Redesigning a helical minibinder against an oxidoreductase

The target, an oxidoreductase or one domain of it: MPNKTGPNKTAETQTEAAEQTPVHVDHLIANGELAAENAWCVSYDEDTLPEQRPAFVPLSLWQANQDDDELAPLLTSDTELTAELAKQLGSSAAVAIDFPAFTDGRGYSIARLLRERHDYRGEVRAVGDVLVDQLDYMRRCGFNAMALRDDQHPDDALRALSFISVRYQPDVEERQALFERRLGTRD

The starting binder, 64 residues long: MRIEDFFDANGFNRDDIINLYQQIEDLEDEIEKLPDEGDHEELREAFERLRELYRALYALIDHQ

Predicted starting complex, target first:
Amino acid sequence: MPNKTGPNKTAETQTEAAEQTPVHVDHLIANGELAAENAWCVSYDEDTLPEQRPAFVPLSLWQANQDDDELAPLLTSDTELTAELAKQLGSSAAVAIDFPAFTDGRGYSIARLLRERHDYRGEVRAVGDVLVDQLDYMRRCGFNAMALRDDQHPDDALRALSFISVRYQPDVEERQALFERRLGTRD
Amino acid sequence: MRIEDFFDANGFNRDDIINLYQQIEDLEDEIEKLPDEGDHEELREAFERLRELYRALYALIDHQ
């Protein structure tokens, strides 16, 4: 007769636990290279700071805890990037943008605004549903760090980022030179 | 390694690879022109096409 005040139905409990458990992925592509390790976890818990450091945390928690320099803001894809928010973000060395699905296009706009409108110079990191297929476009939008979903192979990611734009040149000789330079020659 | 040497050493037709990468860049240009407000079907379709182009590119490279 032990269970007279049993917990909530399993679904609600599992949902709360999943959202309160920081996420860590092993493979980070940073500035076009596979990082030796990914030190950061990502917490989606809007109410409680994680114990782990360093951590990306929901924007409201970051705003309330800016004296902890091992915390950085996690932006959801529906974040409205106002000039006031962008100014606040300038005090952080890194910003993570969450991709809830690889087909959600809103995170790319946030990154473009940070780089192009607000001149943000820190790390802009893609987290969440991040596939190798998105990486070149993420780089075009201003992401310089990509935390790969666990089932993505880092060698494929590096390959995707090694290709050269074939349209960038005004003439054939310049296209050939930039094509060769992007991949680096041993000469 | 020069890109031309890589493709030649692996037996890829250079024009096939460049053509696929051109299609990827063209699609990325189209994605950039789409509305950037919220998730909608045209954006979803464009990203799904982009995924298919990258899969085709990798299959060509891996095929040797």

The site spans three helical stretches of the target, around R112, Y137 and F163, plus loops carrying F102 and V166. The binder lays two helices across it. The first is acidic and faces target R112, R140 and R167, while the second offers F47, Y54, L57 and Y58 for packing and forms salt bridges with target D133 and R159.

All structures here, and all verdicts on whether binding improves, worsens or holds, come from computation rather than measurement. Each candidate is made from the reference, the best design so far, and compared with it.

1. F6Y with Y58F scores far above the starting design and becomes the reference. In the binder's second helix, Y58 packed only against target R159, whereas F58 also reaches V132, D156 and A160. Shedding the hydroxyl may let the ring settle against these largely nonpolar surfaces. Position 6, in the binder's N-terminal loop, has no steady contact before or after, though its share of the gain is unknown.

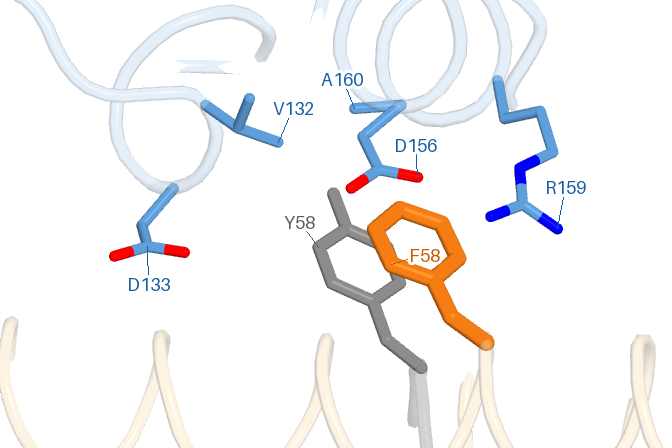
Y58F beside target V132, D156, R159 and A160, with the old side chain gray, the new one orange and target residues blue. Here and below, any dashes link polar atoms that lie close in one sampled model; some don't hold up in repeat predictions, and the text doesn't count them.

2. Y21D scores below the reference. The aspartate, in the binder's first helix, still touches target F163 and gains a salt bridge with R167, but the pose shifts and binder E25 loses F163. An exposed ion pair seems poor compensation for a large side chain against a phenyl ring.

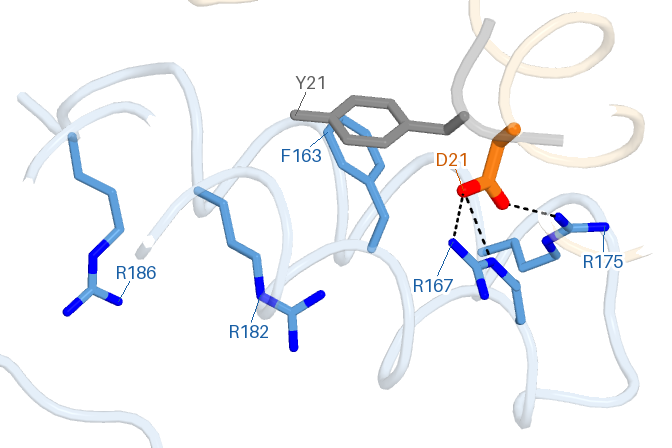
Y21D with target F163, R167 and nearby arginines.

3. Together, E28Y and R51H fall far below the reference. Binder E28 sat near the like charge of target D136, but also bridged to R140 and contacted Y137. Y28 gives up those two partners and hydrogen-bonds to the D133 backbone. On the second helix, H51 reduces a salt bridge with D133 to a hydrogen bond. The pose shifts, and binder D29 loses its R140 bridge too, so the combined loss of ion pairs may be responsible.

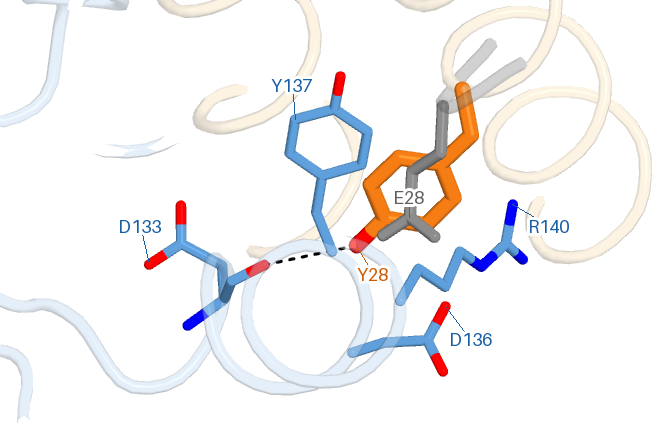
E28Y among target D133, D136, Y137 and R140.

4. With E32L, the candidate scores below the reference. Leucine, late in the first helix, still packs against target R112 and Y137, but cannot reproduce the glutamate's salt bridges to R112 and R140. A hydrogen bond to Y137 also goes as the pose shifts. These arginines appear to need a negative partner.

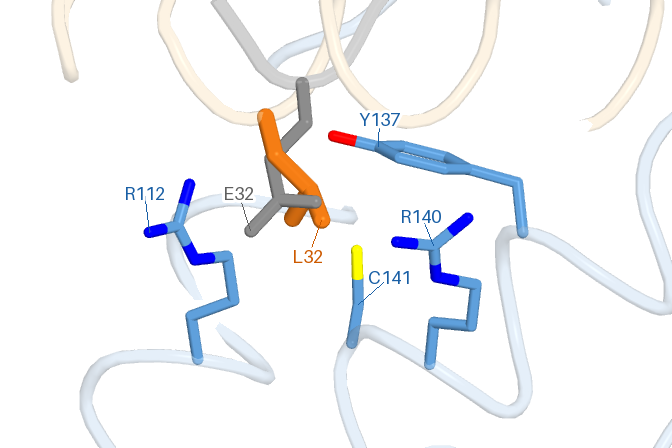
E32L facing target R112, Y137 and R140.

5. Pairing I18Y with E28Y gives a score far below the reference. Binder I18 only grazed target V166, while E28 held D136, Y137 and R140. No reliable pose emerges with the two tyrosines in the first helix, so contacts cannot show which is at fault.

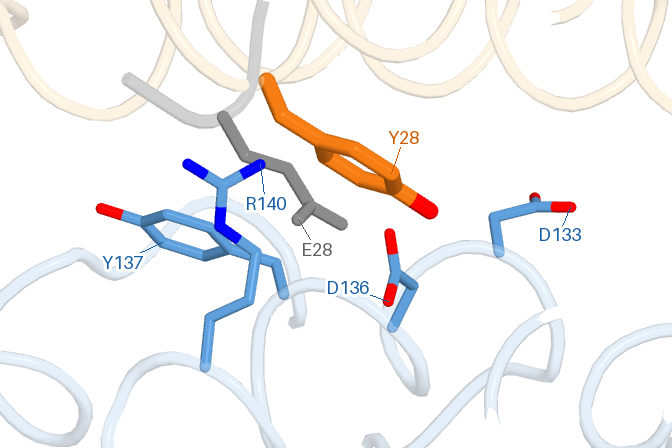
E28Y with target D133, D136, Y137 and R140.

6. E25Y and E28V score above the reference, and both are carried forward. Y25 keeps only target R167 of its former partners, losing F163 and S165. V28 packs against D136 and R140, giving up a salt bridge but removing the negative charge beside D136, which may help. In the shifted pose, binder Y21, D36 and H40 gain hydrogen bonds to the backbone of target F163, S109 and T103, respectively. The benefit could lie in this reseating.

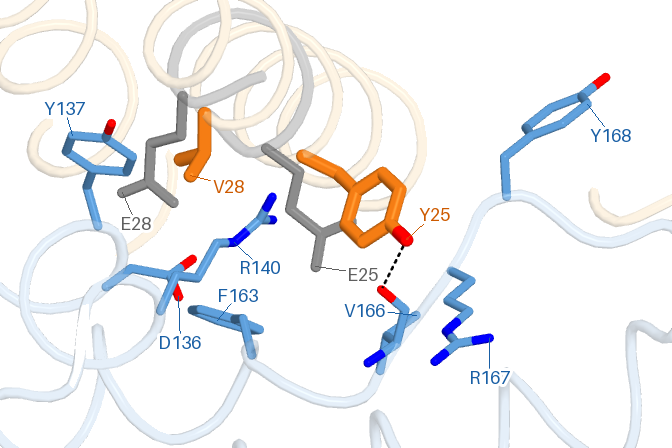
E25Y and E28V near target D136, Y137, R140, F163 and R167.

7. The combination of I18Y, V28Y and F47M lands far below the reference, without a dependable pose. Binder I18 had no steady contact, V28 lay against target D136 and R140, and F47 nestled among F102, Y108, D133 and Q134. A flexible methionine may fill that space less well than a ring, but the two tyrosines also appeared in candidate 5 and could suffice to explain the drop.

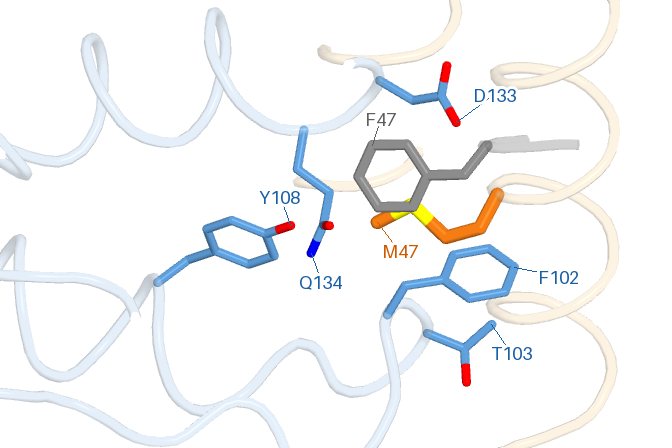
F47M amid target F102, Y108, D133 and Q134.

8. Y21I with E32D scores about level with the reference, which is retained. I21 still packs on target F163, and although its backbone hydrogen bond is lost, binder Y25 now makes one there. D32 bridges to R112 instead of R140 and hydrogen-bonds to Y137. Set beside candidates 2 and 4, this suggests that nonpolar bulk at 21 and negative charge at 32 matter more than the exact residue.

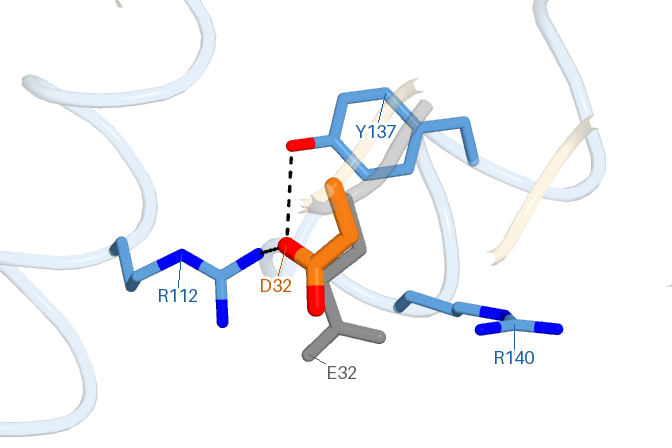
E32D beside target R112, Y137 and R140.

9. L43V and E48L, both in the second helix, score far below the reference. The shorter V43 loses target T103 and only brushes G105, while L48 keeps F102 and adds T103. The pose moves, and binder D36 loses its hydrogen bonds to S109. The extra nonpolar contact apparently does not offset the disturbance at this end of the site.

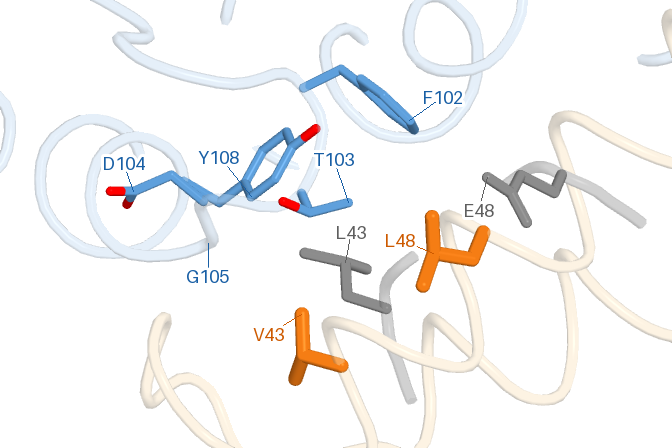
L43V and E48L near target F102, T103 and G105.

10. I31L plus F58Y puts the candidate far below the reference, with no credible pose. Binder I31 packed on target Y137, and F58 on D156, R159 and A160. Restoring the hydroxyl at 58 reverses part of candidate 1 and fits a preference for phenylalanine, but the altered branching at 31 could also be costly.

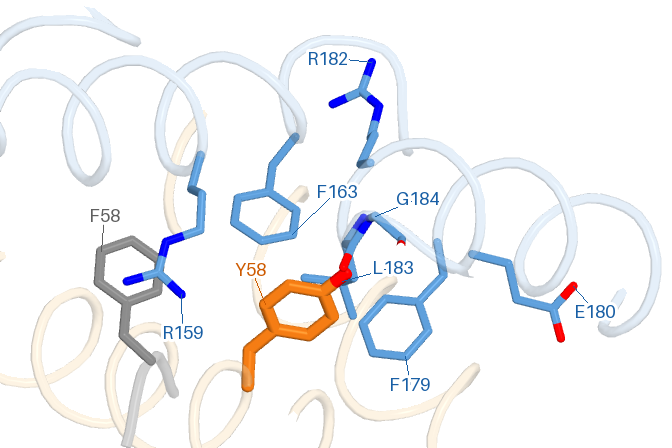
F58Y overlaid on the earlier design's pose, with target R159, F163 and F179 among the residues drawn.

11. R2K, Y6W and I17L together score far below the reference. None of these positions, in the binder's N-terminal loop and first helix, had a steady target contact, and only K2 gains one, with D171. Elsewhere, binder I3 picks up V166, D36 loses a hydrogen bond to S109, and R44 loses F102. These modest changes do not explain so large a drop.

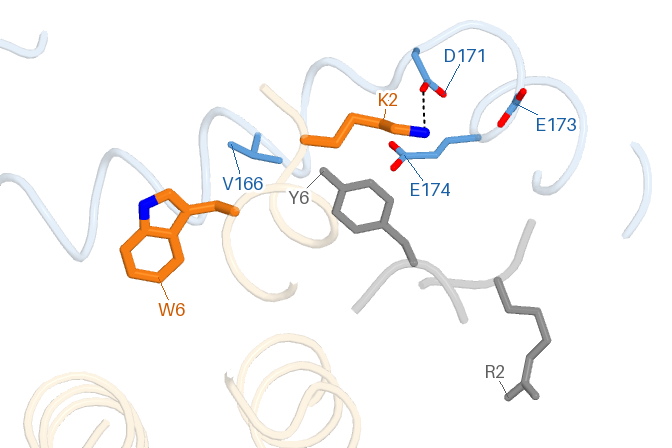
R2K and Y6W near target V166, D171, E173 and E174, with the old binder overlaid on the new pose.

12. R44F alone scores far below the reference. The arginine, in the second helix, lay against target F102 and T103, but the phenylalanine keeps only T103. The pose shifts, costing binder V28 its contact with D136 and D36 its bond to the S109 backbone. A long, flexible side chain probably follows this target loop better than a rigid ring.

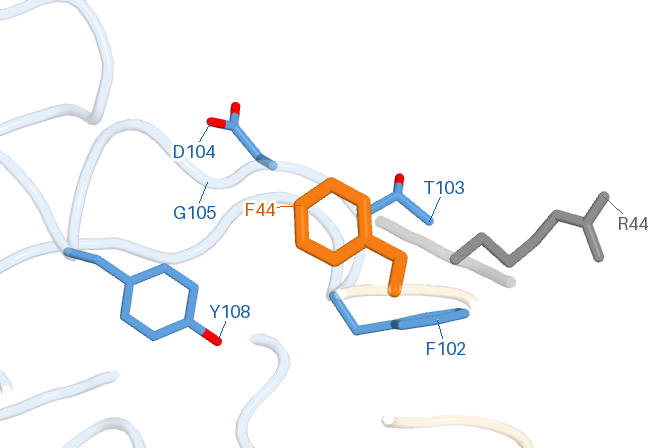
R44F beside target F102, T103 and D104.

13. A candidate carrying I3E, E37T and F58Q comes in far below the reference and has no trustworthy pose. Binder I3 had no steady contact, E37 in the connecting loop made backbone hydrogen bonds with target G105 and R106, and F58 covered D156, R159 and A160. Losing that ring is a plausible cause, as is reshaping the loop with a β-branched residue.

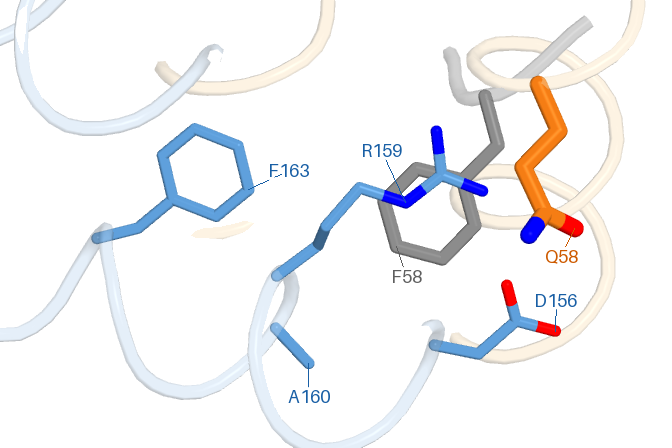
F58Q overlaid on the earlier design's pose, with target D156, R159, A160 and F163.

14. Y25H, V28Y and I61L score above the reference and jointly replace it. H25 leaves target R167 to pack on I164 and hydrogen-bond to its backbone. Y28 bonds to the D133 backbone and packs against D136, Y137 and I164, while position 61 still only skims R159. Binder I17 and I18 gain F163 and Y168, and R14 bridges to E174. Tyrosine at 28 appeared in three poorer candidates, so its value seems to depend on its company: here H25 shares I164 with it, and I18 and R51 are intact.

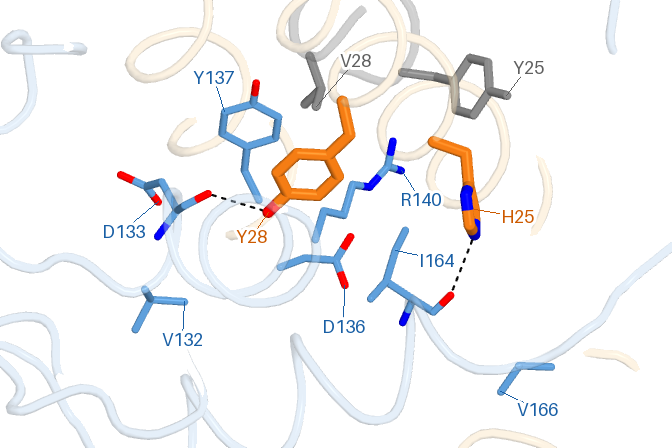
V28Y and Y25H near target D133, D136, Y137, R140 and I164.

15. I3L scores above the reference and is kept. In the binder's N-terminal loop, isoleucine touched only target V166, whereas leucine reaches F163, V166 and Y168, and M1 now joins in on V166. Moving the branch one carbon outward probably fits this hydrophobic patch better.

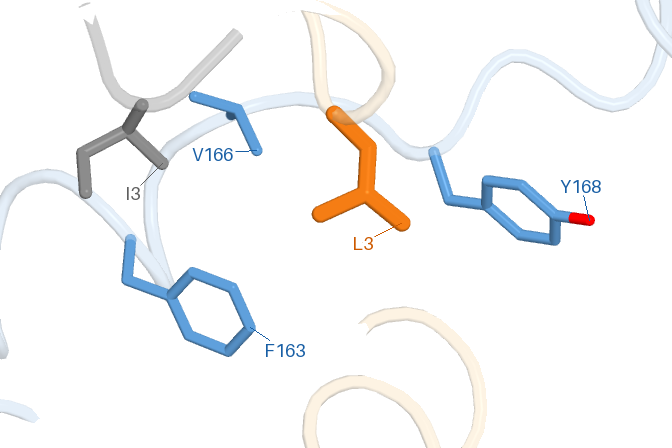
I3L against target F163, V166 and Y168, with the old binder overlaid on the new pose.

16. L57T drops the score far below the reference, and no convincing pose remains. L57 packed from the second helix onto target F163. Threonine is shorter, more polar and less suited to a helix, so it may compromise both that contact and the binder's fold.

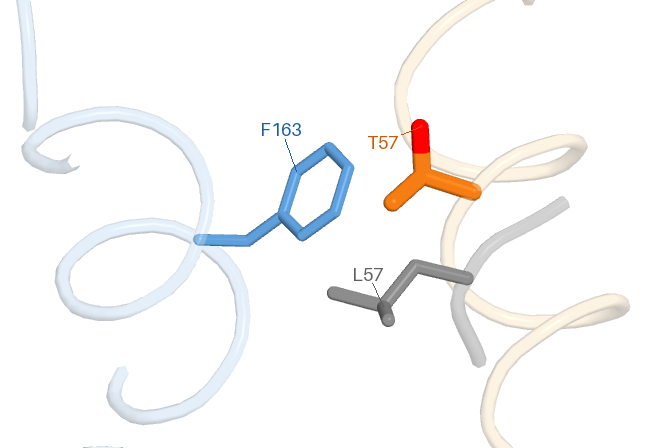
L57T next to target F163.

17. Y28D, H40K and L50E score far below the reference, leaving the pose uncertain. Binder Y28 contacted target D133, D136, Y137 and I164, H40 made a backbone hydrogen bond with T103, and L50 lightly touched D133. Two new carboxylates near target D133 and D136 suggest repulsion, though no mutation is tested alone.

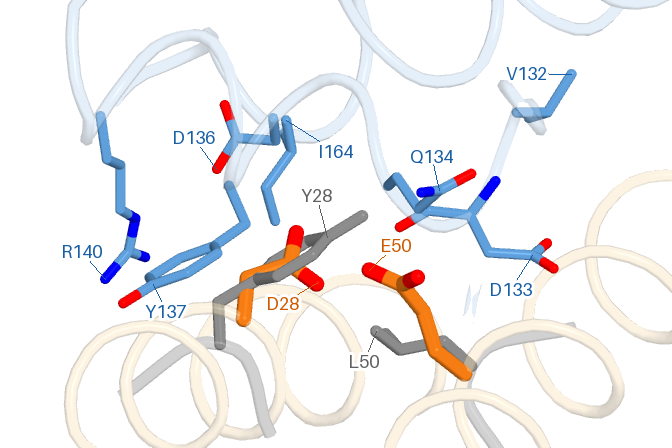
Y28D and L50E overlaid on the earlier design's pose, near target D133, D136, Y137 and I164.

The best design is candidate 15, which scores far above the start and has a confidently predicted interface. It carries I3L, F6Y, E25H, E28Y, Y58F and I61L.

Its sequence: MRLEDYFDANGFNRDDIINLYQQIHDLYDEIEKLPDEGDHEELREAFERLRELYRALFALLDHQ

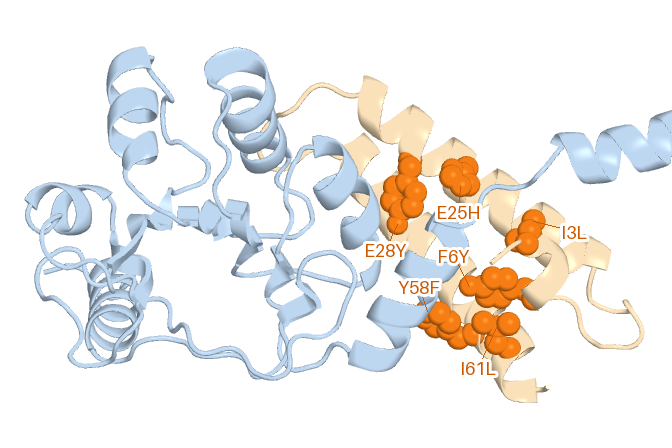
The final complex, with the target pale blue, the binder pale orange and side chains that differ from the start as orange spheres.

The predictions favor a binder that covers target F163, I164, V166 and Y168 with nonpolar side chains: leucine at binder positions 3 and 57 and a bulky residue at 21, supported by Y6, I17, I18 and I24. The better designs keep phenylalanine at 58 beside target R159 and at 47 against F102 and Y108. Near D136 they carry an uncharged residue at 28, with tyrosine favored only in the combination that includes H25.

Charges fit best where the target supplies a partner: an acid at binder 32 for R112 and R140, D29 for R140, R51 for D133 and D62 for R159. The best design also preserves L43, R44 and the connecting loop's hydrogen bonds to target T103, G105 and S109. The clearest things to avoid, each tested alone, are aspartate at 21, leucine at 32, phenylalanine at 44 and threonine at 57. Tyrosine at 18 and added acids near target D133 and D136 also look unfavorable, though that evidence comes only from combined mutations.